Substitutions in a minibinder against integration host factor subunit alpha

The starting design was a helical minibinder that lay against its target, integration host factor subunit alpha from Bacillota, chiefly through its second helix.

Target sequence: MASTNEVVYKKDLVVELAEKENLTKVEAERRIDVVFDMVTEKLEAGKDVKLANFFNFFNRKRGEKKAKNPQTGEDMIIHATKTVVAKMTKPLKDRIQGKK

Starting design: QSKSKKKLSKREERLRKIIELIMMFGLRALELGKKNGGKIKKALDAAEEGFSEALGSDDMDVEAAEKAFEKFEKAVS

A model of the two together, with the target as the first chain:
Amino acid sequence: MASTNEVVYKKDLVVELAEKENLTKVEAERRIDVVFDMVTEKLEAGKDVKLANFFNFFNRKRGEKKAKNPQTGEDMIIHATKTVVAKMTKPLKDRIQGKK
Amino acid sequence: QSKSKKKLSKREERLRKIIELIMMFGLRALELGKKNGGKIKKALDAAEEGFSEALGSDDMDVEAAEKAFEKFEKAVS
Repeated sequence: MASTNEVVYKKDLVVELAEKENLTKVEAERRIDVVFDMVTEKLEAGKDVKLANFFNFFNRKRGEKKAKNPQTGEDMIIHATKTVVAKMTKPLKDRIQGKK
Repeated sequence: QSKSKKKLSKREERLRKIIELIMMFGLRALELGKKNGGKIKKALDAAEEGFSEALGSDDMDVEAAEKAFEKFEKAVS
């Protein structure tokens, strides 16, 4: 029942977008949701999503990895999988850190 | 325009949630960085790593992403 952290963060973003773009909160939320949905859909379709000055999202194949079973100490193989990697762009990192 | 919201698989729902968290994190980090004069690099790098871990699991670990965001907020508040 507790999804309050998730709701609080999205609500703040919605309010800020509405103010910056002179929209109602309903309109701002809808536009935010469309963007989130589009990014997700492209990634599920196997495409990369590059948001200039913000985040890049990549589909990538994780290679096999040798590891230790923490209970038995025996060697084990972690199988290759497809994952998503999210990386901040350098311009975003620079802005957050106050660099010019 | 016949397209309505389709039902997502549980993995797609979790991915969607993590994408939402990451994008909100980026905007929040911009705001907090303005207030903290850029002394948030360590917290920023840690959050990026945490999101990558959440996305790198087979089942898209929403809880891990939520914790990464919360940890960032606490570190720079």

Binder I19, I22, M23 and F25 met a hydrophobic surface that included target F36, F54, F55 and F57, while binder A29, L30, I40 and L44 gathered around target I96. Salt bridges flanked these contacts. All structures and binding effects described here were computed, and none was measured. Each step altered the template, meaning the best design so far, and was compared with it.

Step 1. R11→I replaced an arginine that formed a salt bridge with target E44, and G38→L a glycine with no steady contact. Predicted binding fell sharply, and the template stayed. The variant could not be placed reliably on the target. Either the lost charge pair or added bulk at position 38 might have been responsible.

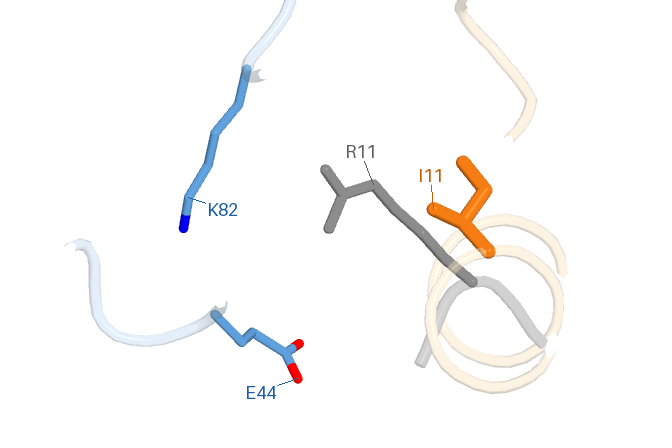
R11→I near target E44 and K82, with the old side chain gray, the new one orange and target residues blue. Only one of the repeated predictions is pictured each time, with dashes for its possible hydrogen bonds; the discussion ignores those that don't recur across predictions.

Step 2. A29→Q lengthened a side chain resting against target I96. Modelled binding was preserved, and the substitution was not kept. Glutamine still touched I96 while binder L30 lost that contact, suggesting room for a longer neutral residue but no net benefit.

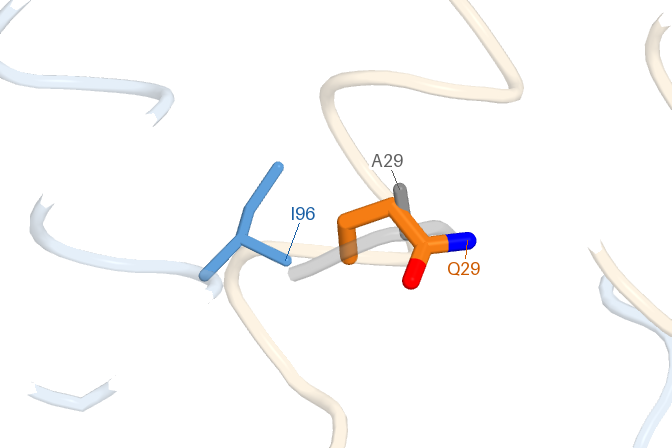
A29→Q beside target I96.

Step 3. E31→S and E70→D changed glutamates in the second and third helices, neither in steady contact with the target. The predicted result was worse binding, and both were discarded. The new residues made no steady contact either, though binder L30 exchanged target I96 for F54. Any effect was probably indirect, perhaps through serine's weaker preference for helices.

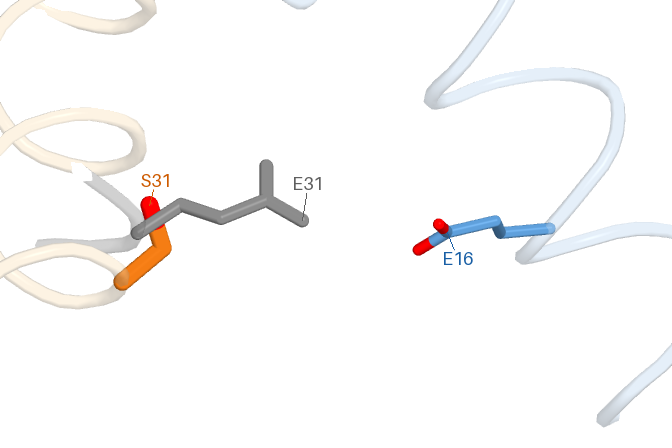
E31→S with target E16.

Step 4. K17→R exchanged positive residues at a second-helix position without a steady partner. The prediction was flat, so lysine remained. Arginine also found no lasting partner, consistent with a conservative change at the periphery.

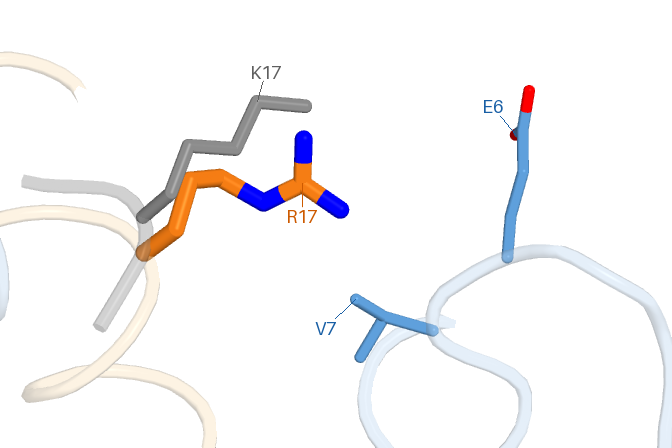
K17→R near target E6 and V7.

Step 5. E66→Y replaced a third-helix glutamate that had no steady contact. Binding was predicted to be preserved, and the template was unchanged. Tyrosine reached target E6, but a ring against this charged side chain apparently added little.

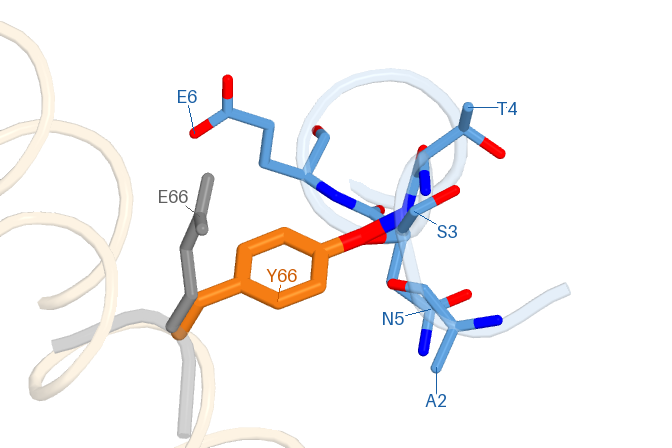
E66→Y near target residues A2 to E6.

Step 6. A29→E placed a charge where alanine touched target I96, and E31→L replaced a glutamate without a steady partner. In short, much worse binding was expected, and neither was kept. No dependable arrangement of the complex emerged. Since glutamine had been tolerated at position 29, a charge beside hydrophobic I96 was a plausible cause, although E31→L could not be excluded.

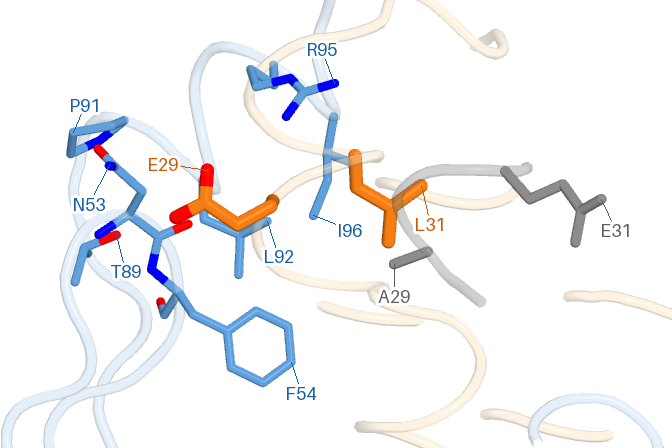
A29→E and E31→L laid onto the template's pose, near target F54, L92, R95 and I96.

Step 7. G26→I enlarged a residue that grazed target F54, F55 and I96, while E31→R reversed a charge with no steady partner. Computed binding stayed level, and the template stood. Isoleucine lay against target F54, F55 and L92, and arginine touched target V8 and paired with E16. Binder L30 lost target L92, so the gains may have been partly offset.

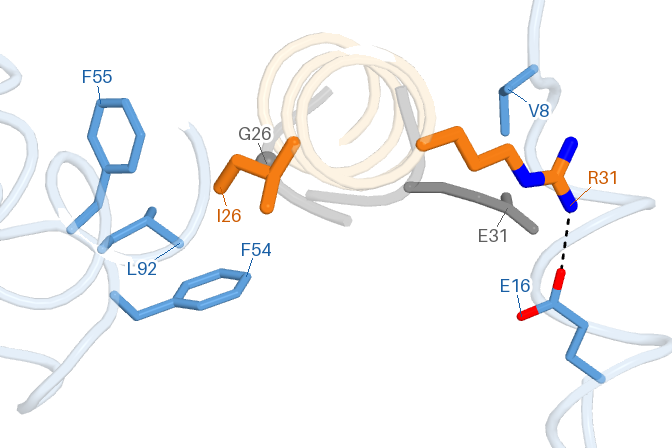
G26→I and E31→R with target V8, E16, F54, F55 and L92.

Step 8. S52→N altered a serine that only brushed target V85 and A86. Predicted binding improved, and the variant became the template. Asparagine contacted both residues and hydrogen-bonded to the A86 backbone. Its longer amide side chain probably reached a polar group on this strand that serine could not.

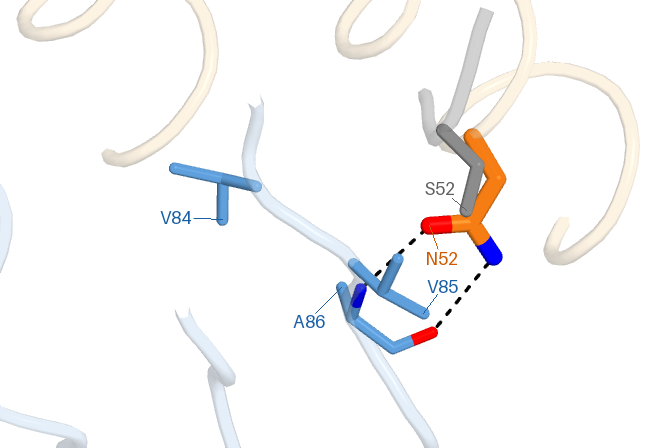
S52→N beside target V84, V85 and A86.

Step 9. L32→R changed a leucine with no steady contact, and L55→I one lying against target V84. Much weaker binding was predicted, and both were dropped. Arginine hydrogen-bonded to the backbone of target E6, and isoleucine kept V84. These contacts did not explain the decline.

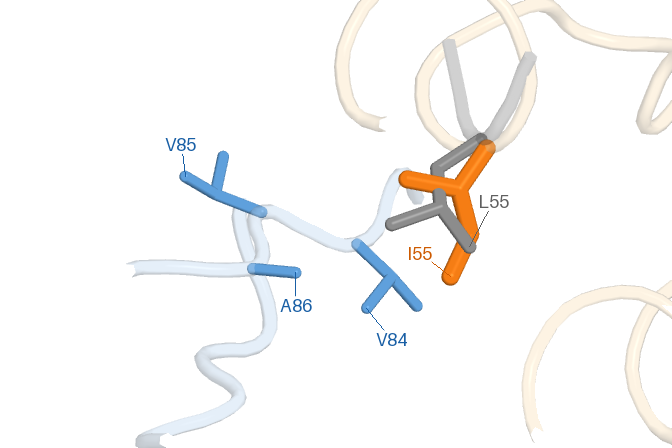
L55→I beside target V84, V85 and A86.

Step 10. E20→M replaced a glutamate touching target K10 and F36 and lying near the like charge of D33; G56→Y replaced a glycine skimming target T83. The prediction dropped steeply, and the template stayed. Methionine kept only F36, tyrosine met target R62 and T83, and binder R16 lost F36. Removing the acid beside K10, or the flexible glycine at the helix end, may have outweighed the new contacts.

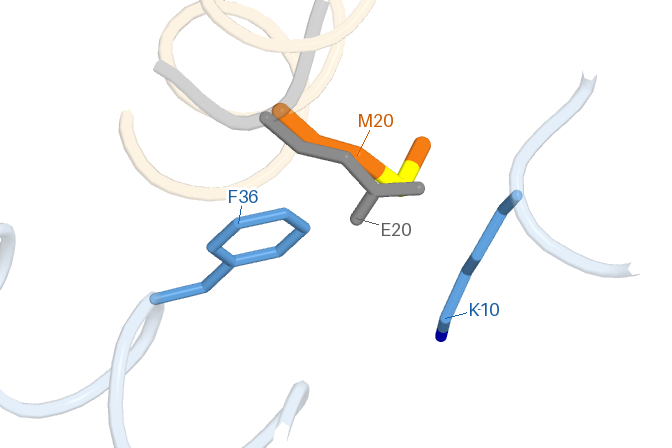
E20→M with target K10 and F36.

Step 11. K5→S changed a first-helix lysine without steady contacts, and M24→L a methionine against target Y9 and K10. Modelled binding improved, and both were carried forward. Serine found no partner, whereas leucine kept K10 and traded Y9 for F36, and binder M23 gained target V39. Better hydrophobic packing was a reasonable explanation, though neither substitution was tested alone.

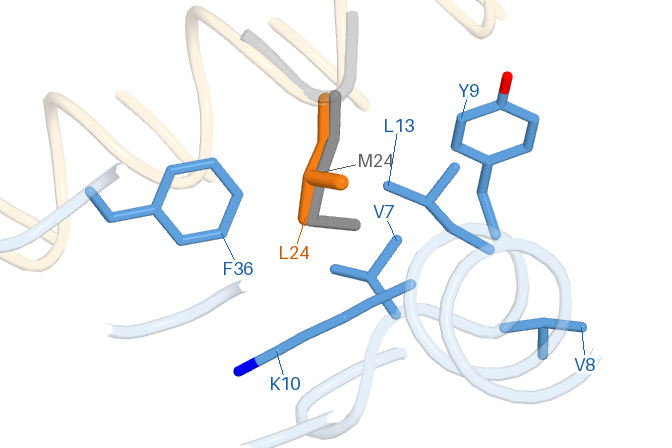
M24→L near target Y9, K10, L13 and F36.

Step 12. E12→A removed a glutamate pressed against the like-charged target E44, and E13→R reversed a charge with no steady partner. Better binding was expected, and the pair entered the template. Alanine only grazed target T40 and E44, and arginine made no lasting contact. Relief of repulsion seemed likely, although a more positive helix might also have suited nearby target acids.

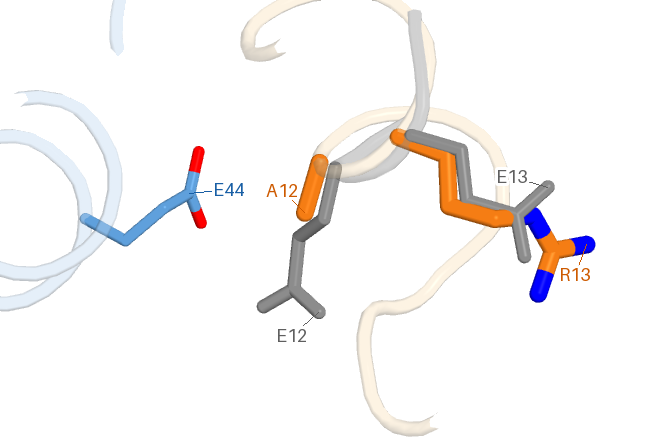
E12→A and E13→R near target E44.

Step 13. I19→L altered a residue seated against target V39, L43 and F57, and F25→Y one against target F55. Predicted binding went down, and neither was retained. Leucine exchanged V39 for T40, tyrosine added target M88, and binder L24 lost target F36. The differently branched leucine may have fitted this hydrophobic surface less well.

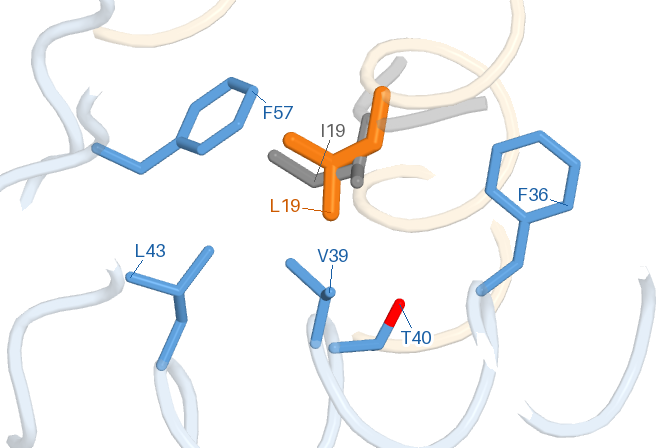
I19→L among target F36, V39, T40, L43 and F57.

Step 14. L30→A shortened a leucine contacting target L92, R95 and I96. L55→I changed one that touched target V84 and hydrogen-bonded through its backbone to T83. Computed binding was severely impaired, and the template stood. Alanine scarcely reached its partners, while isoleucine spread along target V84 to A86 without the hydrogen bond. Lost packing at position 30 was plausible, but L55→I had now accompanied large declines here and in step 9.

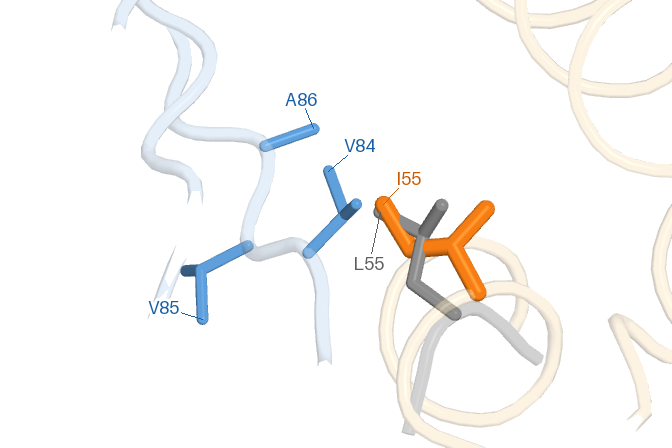
L55→I along target V84, V85 and A86.

Step 15. F25→Y, at the contact with target F55, was combined with E70→D, at a position without steady contacts. The predicted result was no change, and neither was adopted. Tyrosine kept F55 and added target M88, while binder E48 lost M88 and its salt bridge to target K93. This tolerance pointed towards I19→L in step 13 and E31→S in step 3, though the templates differed.

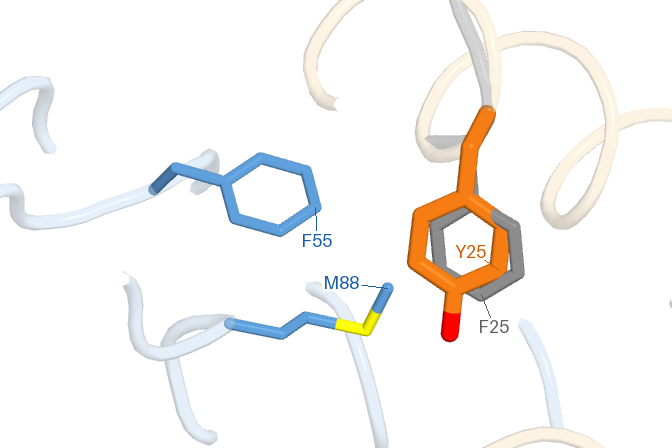
F25→Y with target F55 and M88.

Step 16. L15→Q replaced a leucine against target T40, E44 and V84, and S57→Q a loop serine just touching target R62. The prediction was far lower, and both were discarded. Q15 made only glancing contacts, Q57 made no steady ones, and binder I19 lost target V39. A polar side chain at position 15 probably loosened the edge of the hydrophobic interface.

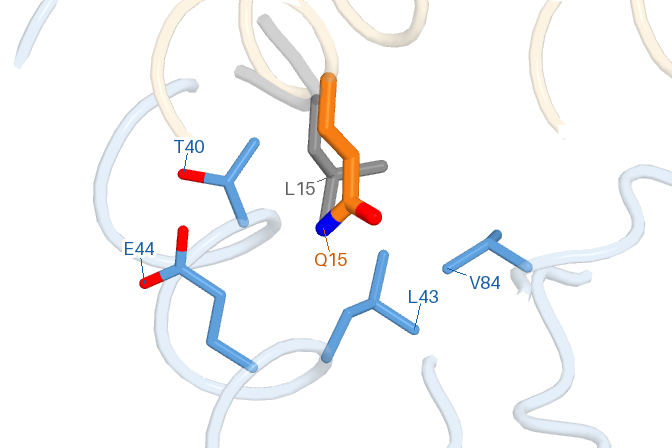
L15→Q near target T40, L43, E44 and V84.

Step 17. S4→R changed a serine with no steady contact. R16→I replaced an arginine that paired with target D33 and D37 and touched F36 and T40, despite lying near positive K10. Modelled binding was greatly impaired, and the template stayed. Isoleucine kept only T40, and neighbouring hydrophobic contacts were lost. R4 paired with D37 but apparently could not replace an arginine anchored in the interface helix.

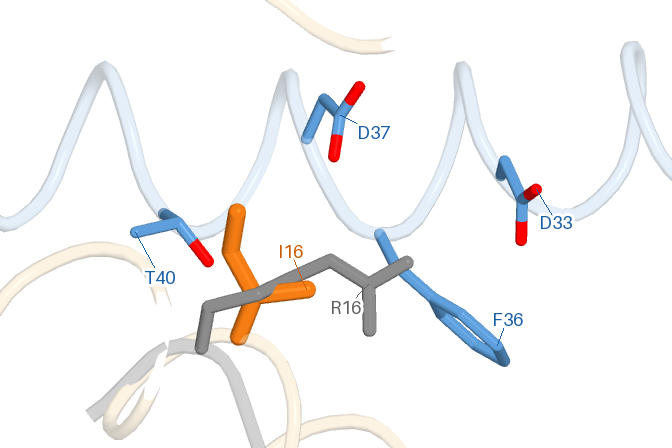
R16→I with target D33, F36, D37 and T40.

Step 18. A12→P changed an alanine grazing target T40 and E44. E48→F replaced a glutamate that hydrogen-bonded to the backbone of target M88 and paired with K93. Worse binding was expected, and neither was kept. Proline touched E44, and phenylalanine met target F55 and A86 to M88, but the polar bonds disappeared and binder F25 lost F55. Those losses, or helix distortion by proline, could account for the decline.

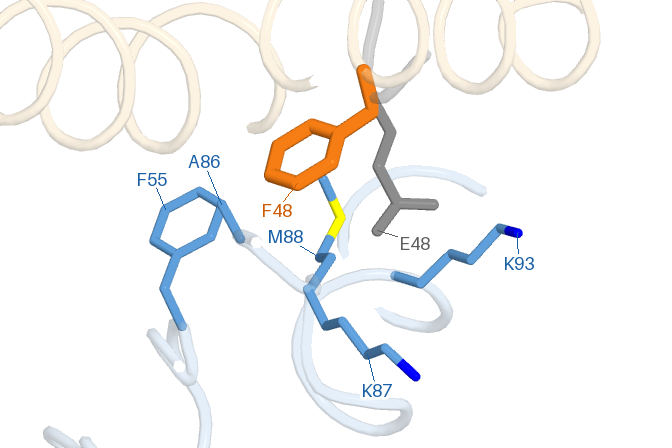
E48→F near target F55, A86, K87, M88 and K93.

The best design overall came from step 12 and carried K5→S, E12→A, E13→R, M24→L and S52→N. It was predicted to bind far better than the start, with a confidently modelled interface.

Final design: QSKSSKKLSKRARRLRKIIELIMLFGLRALELGKKNGGKIKKALDAAEEGFNEALGSDDMDVEAAEKAFEKFEKAVS

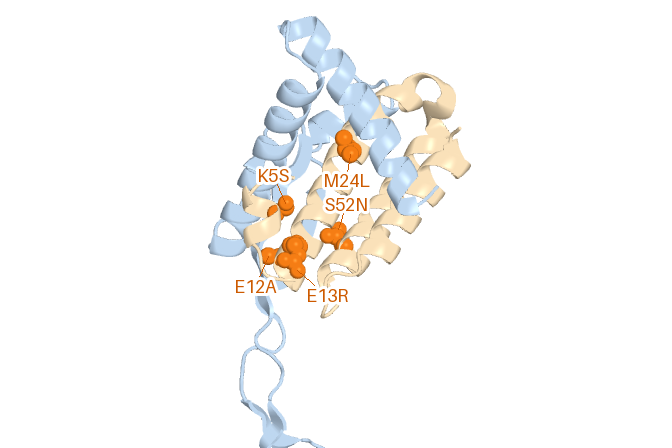
The final complex, with the target pale blue, the binder pale orange and side chains differing from the start as orange spheres.

Against this target, the predictions favored a helix with a hydrophobic face and well-placed polar partners. Binder L15, I19, I22, M23, L24 and an aromatic residue at position 25 covered the surface around target F36, V39, L43 and F54 to F57, while binder L30, I40 and L44 met the I96 patch. The preferred polar residues were arginine at 16 for target D33 and D37, glutamate at 20 for K10, glutamate at 48 for K93 and the M88 backbone, and asparagine at 52 for the A86 backbone. Only the last was supported by a lone substitution.

The paired steps argued, less firmly, against an acid at binder position 12 or 29, a polar residue at 15, a small one at 30, isoleucine at 55, and hydrophobic replacements for salt-bridging residues. Additional contacts alone often brought no predicted gain.